Student: The target is a GAF domain-containing protein from Marinicauda.

Target sequence: MASMTDAERVAALRRYQVLDTDPDPRFQAITNTAAIALDVPIALVTLVDESRQWFKARHGLDVCETEREISFCTHAIVSTEPFIVEDAASHPVFKNNPLVTGHPFIRFYAGIPLIDKQGAALGTFCIIDAQPRTLKDDELTMLFGFAQFAMTALTAHRQKIEMETDSSLRTGS

Starting nanobody, numbered sequentially along the chain: QVQLVESGGGLVQAGGSLRLSCAASGFTFDIFMMAWYRQAPGKEREWVAAIFGINDSLKYADSVKGRFTISRDNAKNTVYLQMNSLKPEDTAVYYCYVFDETAYWGQGTQVTVSA

The two are predicted to dock like this:
């Protein structure tokens, strides 16, 4: 990941052909289940494009994207490690962020980067709360599990498109 | 193939008890989440209770805490919902739910609580 440019990362993301696609029950079940499991009001499958973060699935949030500059997920994708902000209101980077000072009034953010087999960080699986929080070890294990479910769903989506493309080429498209 | 078979629904008087069962087949070990949802007439489907395989945690909707108990029998791959102190507002179709990479739903079993 550290050797990949952002342009290369965005190109990898776009090859998934998942941006701006219709809601998908597989991804939505992941976010809905995570909200119950981790007792959070907001859970997201996010994809970090060139200038925006776009939500493939969302629980507890009405918007389908934000500008990349205000996203927490942009910070999460620079490493393969979890990115956790226990209290955004006291964090030197985020305390004046529009998502902290206004809706959804983020206080707690935890994001796991979604890394594909080529090392591209496509986005995150993340959970968000309006209250400060520290994750326990078993909760962090669950968060990794949901990130894996999301990455598996992204891989399946890409494989389905690749099969459809191959079938079209075989029929002389 | 994944199959979820619910049983145990029926008619009961307020204050009574019922025990719902859901047998899950076609899954490997360590199902991530087994749960119950319900849908009352004219309302949206709502989550009731869940059990998570990874840490044995149990979660309950506020409306059923203290009255309902979710449990599972791993040998039978079966989840149960013990419903005590039933109220007319518990009247609904109860759906078994399994999440393991994706969601699976049962066909539902009717629970009717008469005054």
């Amino acid at each position: 990941m550290a050797s990949m440019t952002d342009a290369e990362r965005v190109a990898a993301l776009r090859r998934y052909q998942v941006l701006d696609t219709d809601p998908d029950p597989r991804f939505q079940a992941i976010t809905n289940t995570a909200a119950i499991a981790l007792d959070v009001p907001i859970a997201l499958v996010t994809l970090v494009d060139e200038s925006r973060q776009w939500f493939k699935a969302r629980h507890g949030l009405d918007v389908c994207e934000t500008e990349r500059e205000i996203s927490f997920c942009t910070h999460a994708i620079v490493s393969t490690e979890p990115f956790i902000v226990e209290d955004a209101a006291s964090h030197p980077v985020f305390k004046n962020n529009p998502l902290v000072t206004g809706h959804p009034f983020i206080r707690f953010y935890a994001g796991i980067p979604l890394i594909d087999k080529q090392g591209a960080a496509l986005g995150t699986f993340c959970i968000i709360d309006a209250q400060p929080r520290t994750l326990k070890d078993d909760e962090l294990t669950m968060l990794f599990g949901f990130a894996q479910f999301a990455m598996t769903a992204l891989t399946a989506h890409r494989q389905k498109i690749e099969m459809e493309t191959d079938s079209s080429l075989r029929t002389g498209s | 193939q994944v199959q979820l078979v619910e049983s145990g629904g029926g008619l009961v008087q307020a204050g009574g008890s019922l025990r719902l069962s859901c047998a899950a087949s076609g899954f490997t070990f360590d199902i991530f989440m087994m749960a119950w949802y319900r849908q009352a007439p004219g309302k949206e489907r709502e989550w009731v209770a869940a059990i998570f395989g990874i840490n044995d945690s149990l979660k309950y909707a506020d409306s059923v805490k203290g009255r309902f108990t979710i449990s599972r029998d791993n040998a039978k791959n079966t989840v149960y919902l013990q419903m005590n102190s039933l109220k007319p507002e518990d009247t609904a179709v109860y759906y078994c739910y399994v999440f393991d990479e994706t969601a699976y739903w049962g066909q539902g079993t009717q629970v009717t609580v008469s005054a």

Tutor: Every structure and binding effect here is computed rather than measured.

Student: The first trial is F32->R, in the binder's CDR1. Which way does binding move?

Tutor: F32 rests against target F146 and F149. Predicted binding deteriorates sharply, and the variant has no reliable bound position. A charged side chain probably suits this aromatic patch poorly.

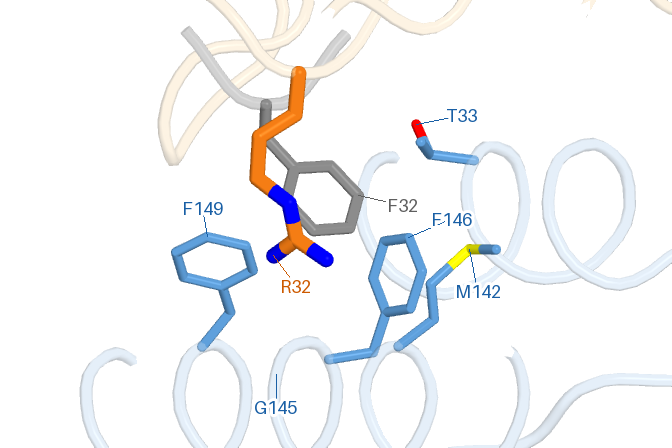
F32->R is shown with the old side chain gray, the new one orange, and target residues including F146 and F149 blue. In every panel, a dashed line is a polar contact in that particular model; the discussion ignores those that don't recur across predictions.

Student: Would N55->R, in CDR2, be preferred over the best design so far?

Tutor: N55 forms a hydrogen bond with target D138. No, the starting design is predicted to bind better. Arginine lies against D138 and makes a salt bridge with it, but binder E101 loses its salt bridge to target R26. The new charge pair may not repay that loss.

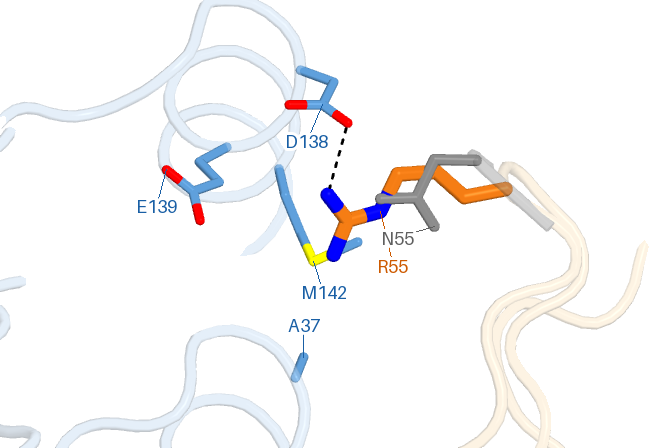
N55->R is shown with target D138, E139 and M142.

Student: Is F99->P, in CDR3, beneficial, detrimental or neutral?

Tutor: F99 sits against target A29, I30, T33 and F149. The prediction is strongly detrimental, with no dependable complex. Proline likely cannot cover the helical surface that the aromatic ring spans, and it also constrains the backbone.

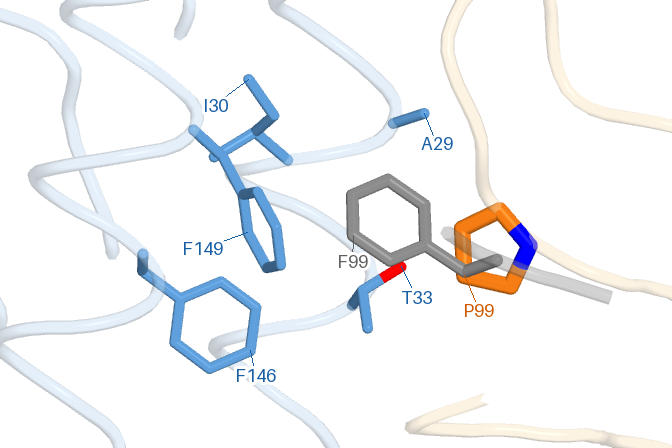
F99->P is laid onto the earlier design's pose beside target A29, I30, T33 and F149.

Student: How does binding change with Y97->N, also in CDR3?

Tutor: Y97 hydrogen-bonds to target T33. Modelled binding falls steeply, and the binder's placement becomes uncertain. Asparagine can form hydrogen bonds too, but it may be too short to reach the same partner.

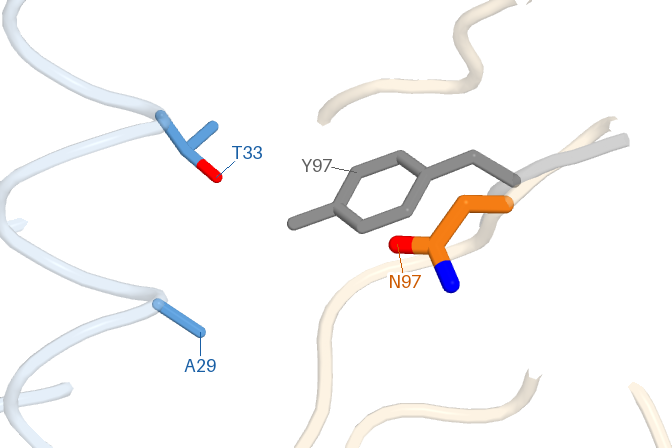
Y97->N is laid onto the earlier design's pose near target A29 and T33.

Student: Would F99->M be a better choice than the starting design?

Tutor: This replaces the ring touching target A29, I30, T33 and F149. No, the start is expected to bind far better. No convincing bound arrangement emerges, which suggests that a flexible hydrophobic chain cannot stand in for the flat ring.

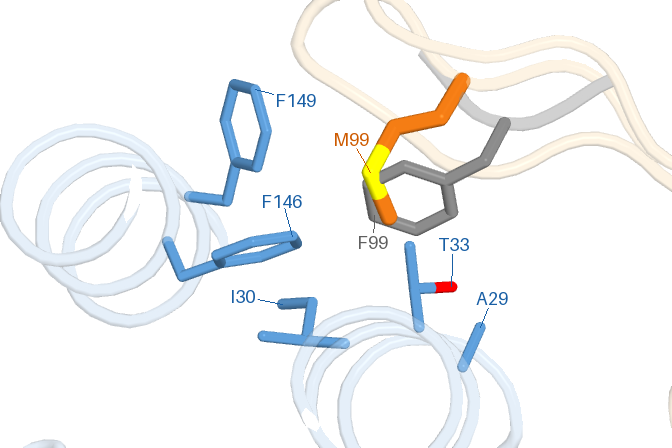
F99->M is shown with target A29, I30, T33 and F149.

Student: Which label fits A50->M together with E101->Y?

Tutor: A50, in CDR2, only grazes target I36. E101, in CDR3, pairs with target R26 and leans on F149. Strongly detrimental, by prediction. M50 now presses on target I36 and Y101 on F149, T152 and A153, but the salt bridge is gone and binder F52 loses I36. Either crowding by methionine or the missing charge could be responsible.

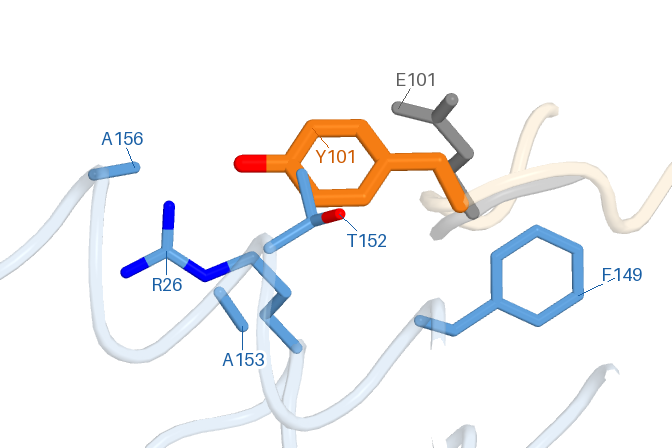
E101->Y is shown with target R26, F149, T152 and A153.

Student: In which direction does F52->W, in CDR2, take binding?

Tutor: F52 nestles against target I36, A37 and M142. Computed binding drops greatly, leaving no trustworthy pose. The larger ring system may not fit the space between these helical residues.

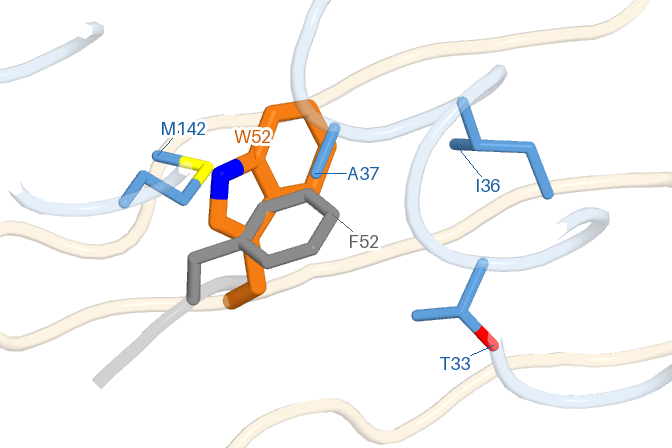
F52->W is shown with target I36, A37 and M142.

Student: Would Y97->F with F99->N be preferred?

Tutor: Y97 supplies the hydrogen bond to target T33, while F99 covers target A29, I30, T33 and F149. No, the start is predicted to bind better. F97 makes no lasting contact, and N99 now hydrogen-bonds to target T33. Binder F32, M33 and F52 pick up target I30, I36 and T33, respectively, while binder F32, N55 and E101 lose target F146, D138 and F149. The interface seems to rearrange without recovering what it gives up.

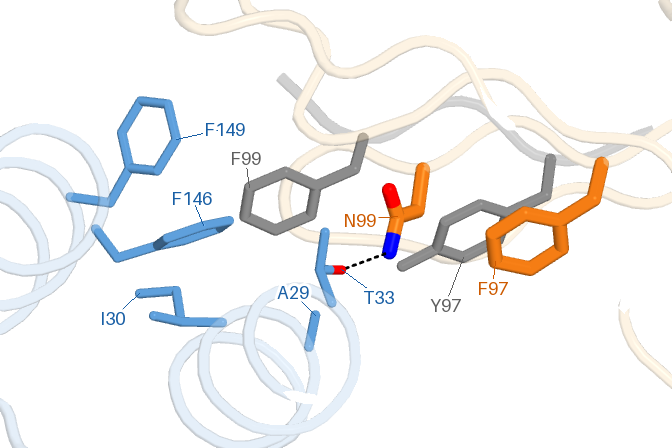
Y97->F and F99->N are shown with target A29, I30, T33 and F149.

Student: Are F29->G and D30->N, together in the binder's CDR1, beneficial, detrimental or neutral?

Tutor: Neither original residue consistently touches the target. The pair is predicted to be beneficial, and both mutations carry forward in the best design so far. The new residues make no stable contact either, and binder N55 loses its hydrogen bond to target D138. The contacts do not explain this gain.

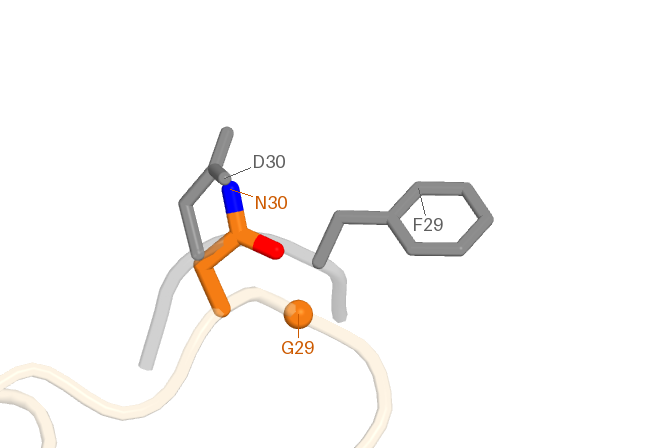
The binder's F29->G and D30->N are shown, with no target residue close enough to draw.

Student: What happens to binding when T102->E is added in CDR3?

Tutor: T102 just brushes target R26. Predicted binding improves, so this mutation is kept too. E102 settles against R26, where its negative charge plausibly helps, although no salt bridge is modelled. Binder F52 gains target M142, binder I54 gains target T141, and the bond from binder N55 to target D138 returns. Binder F32 gives up a contact with target T33.

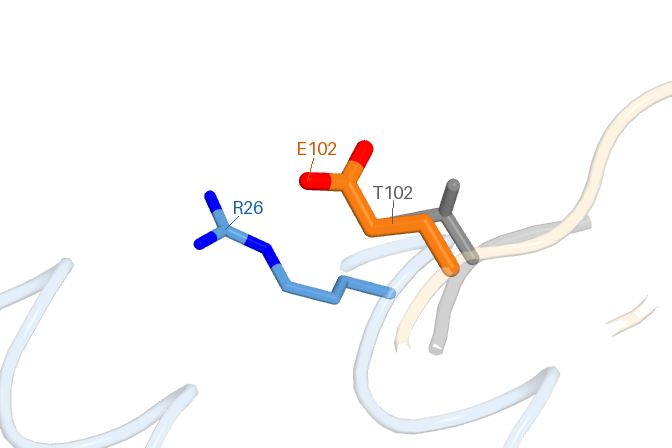
T102->E is shown with target R26.

Student: Would K59->V, in CDR2, be favored over this updated design?

Tutor: K59 lies along target I36. No, the best design so far is expected to bind far better, and the variant cannot be placed reliably. Lysine's long hydrocarbon stem may provide reach that valine lacks, or its charge may matter.

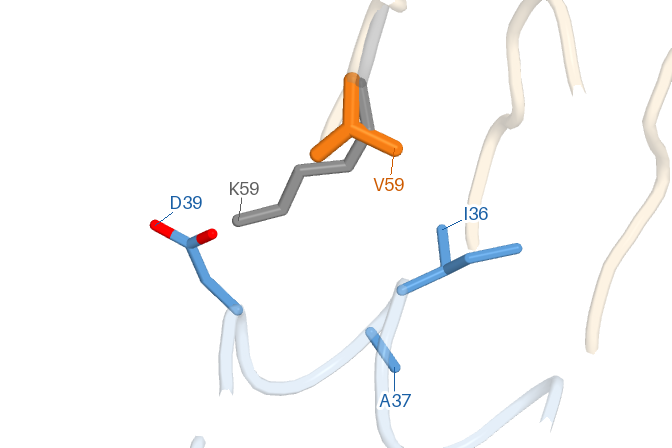
K59->V is laid onto the earlier design's pose near target I36, A37 and D39.

Student: How would you label F32->I combined with F99->Y?

Tutor: F32 touches target F146 and F149, and F99 touches target A29, I30, T33 and F149. Detrimental, in the prediction. I32 retains only target F149, and Y99 loses target I30. Binder F52, I54 and N55 also let go of target M142, T141 and D138, respectively. The hydrophobic fit probably loosens, though the two mutations' effects cannot be separated.

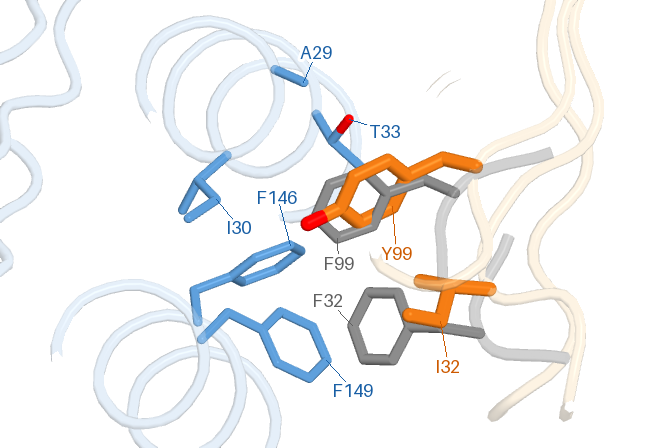
F32->I and F99->Y are shown with target I30, T33, F146 and F149.

Student: Which way does binding go with K59->L?

Tutor: The lysine, again, contacts target I36. Computed binding deteriorates greatly, with no well-defined complex. Since neither valine nor leucine substitutes, hydrophobicity alone seems insufficient. Length or positive charge may count, perhaps because target D39 is nearby, but no salt bridge to it is predicted.

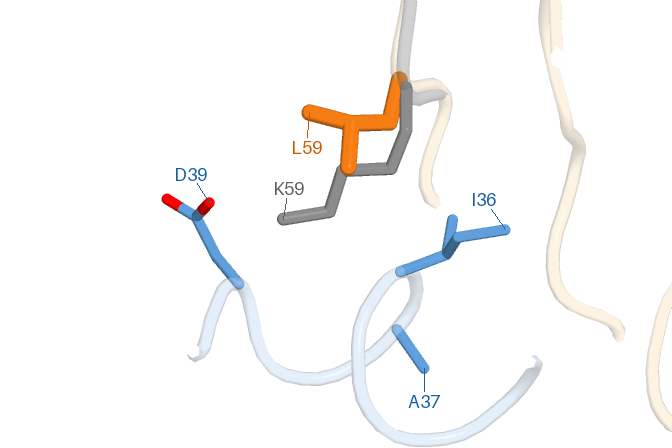
K59->L is laid onto the earlier design's pose beside target I36, A37 and D39.

Student: Would F52->Y with F99->L be preferred for engaging the target?

Tutor: F52 meets target I36, A37 and M142, while F99 meets target A29, I30, T33 and F149. No, the best design so far is predicted to bind much better. The variant finds no credible docking position. An added hydroxyl in a nonpolar site, a lost ring, or both could account for that.

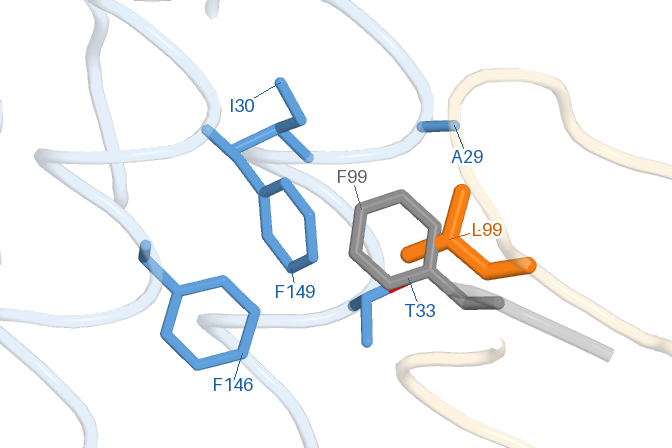
F99->L is shown with target A29, I30, T33 and F149.

Student: Is M33->G, in the binder's CDR1, beneficial, detrimental or neutral?

Tutor: Binder M33 rests on target T33 and I36. The prediction is beneficial, and the mutation joins the best design so far. Glycine has no persistent contact, but binder F52 gains target T33 and binder F99 gains target F146. Meanwhile binder I54 leaves target T141 and M142, and binder N55 loses its bond to target D138. Removing methionine may give the two rings room to seat more fully, outweighing those losses.

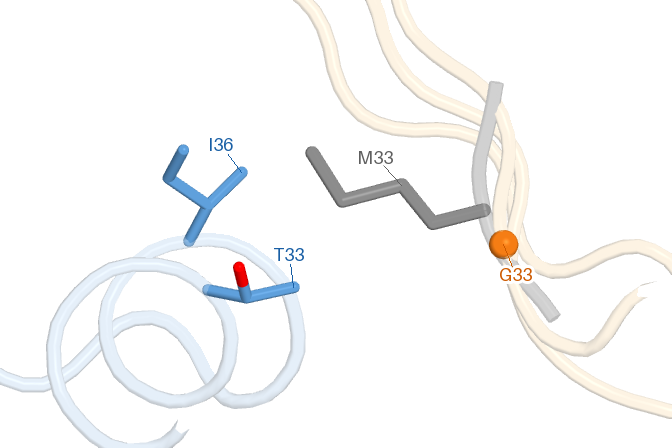
The binder's M33->G is shown with target T33 and I36.

Student: How does binding respond to F32->V?

Tutor: F32 still lies against target F146 and F149. Modelled binding deteriorates. Valine keeps F149 but loses F146, and binder F52 loses target M142. Like isoleucine, it appears too short to span both target rings.

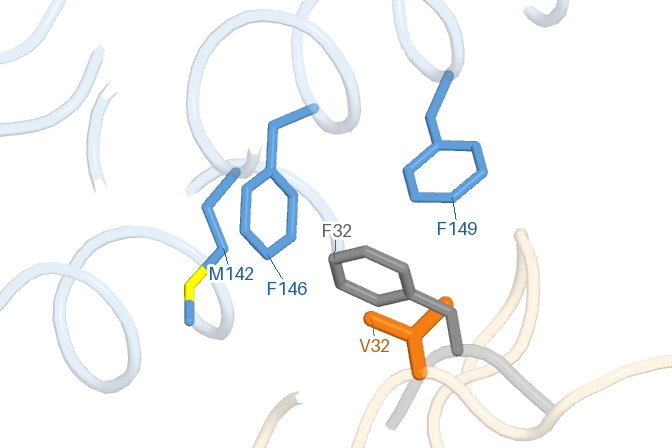
F32->V is shown with target M142, F146 and F149.

Student: Which design is best overall?

Tutor: The one carrying F29->G, D30->N, M33->G and T102->E. It is predicted to bind far better than the start, and its interface is modelled with confidence.

Final sequence: QVQLVESGGGLVQAGGSLRLSCAASGFTGNIFGMAWYRQAPGKEREWVAAIFGINDSLKYADSVKGRFTISRDNAKNTVYLQMNSLKPEDTAVYYCYVFDEEAYWGQGTQVTVSA

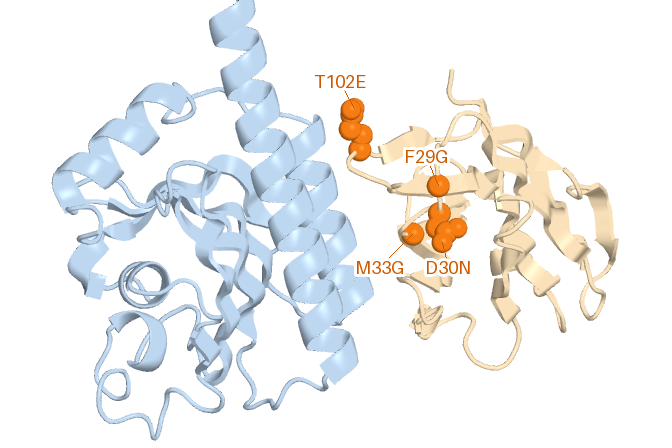
The whole final complex is shown with the target pale blue, the binder pale orange, and side chains that differ from the start as orange spheres.

Student: What does this target want from a binder?

Tutor: The predictions favor phenylalanines laid across its largely hydrophobic helices. Binder F32 covers target F146 and F149, binder F52 covers target T33, I36, A37 and M142, and binder F99 covers target A29, I30, T33, F146 and F149. Around them, binder Y97 hydrogen-bonds to target T33, framework W47 rests on target I36, and binder E101 touches target F149.

On the binder, they also favor lysine at 59, glutamate at 102 facing target R26, and glycine at 33, which seems to make room for the rings. Glycine at 29 and asparagine at 30 are favored as a pair, for reasons that remain unclear.

They disfavor charged or smaller side chains at binder position 32, a bulkier ring at 52, branched aliphatic residues at 59, a short polar residue at 97 and loss of the ring at 99. Keeping the central rings well seated appears to matter more for predicted binding than holding a polar contact with target D138.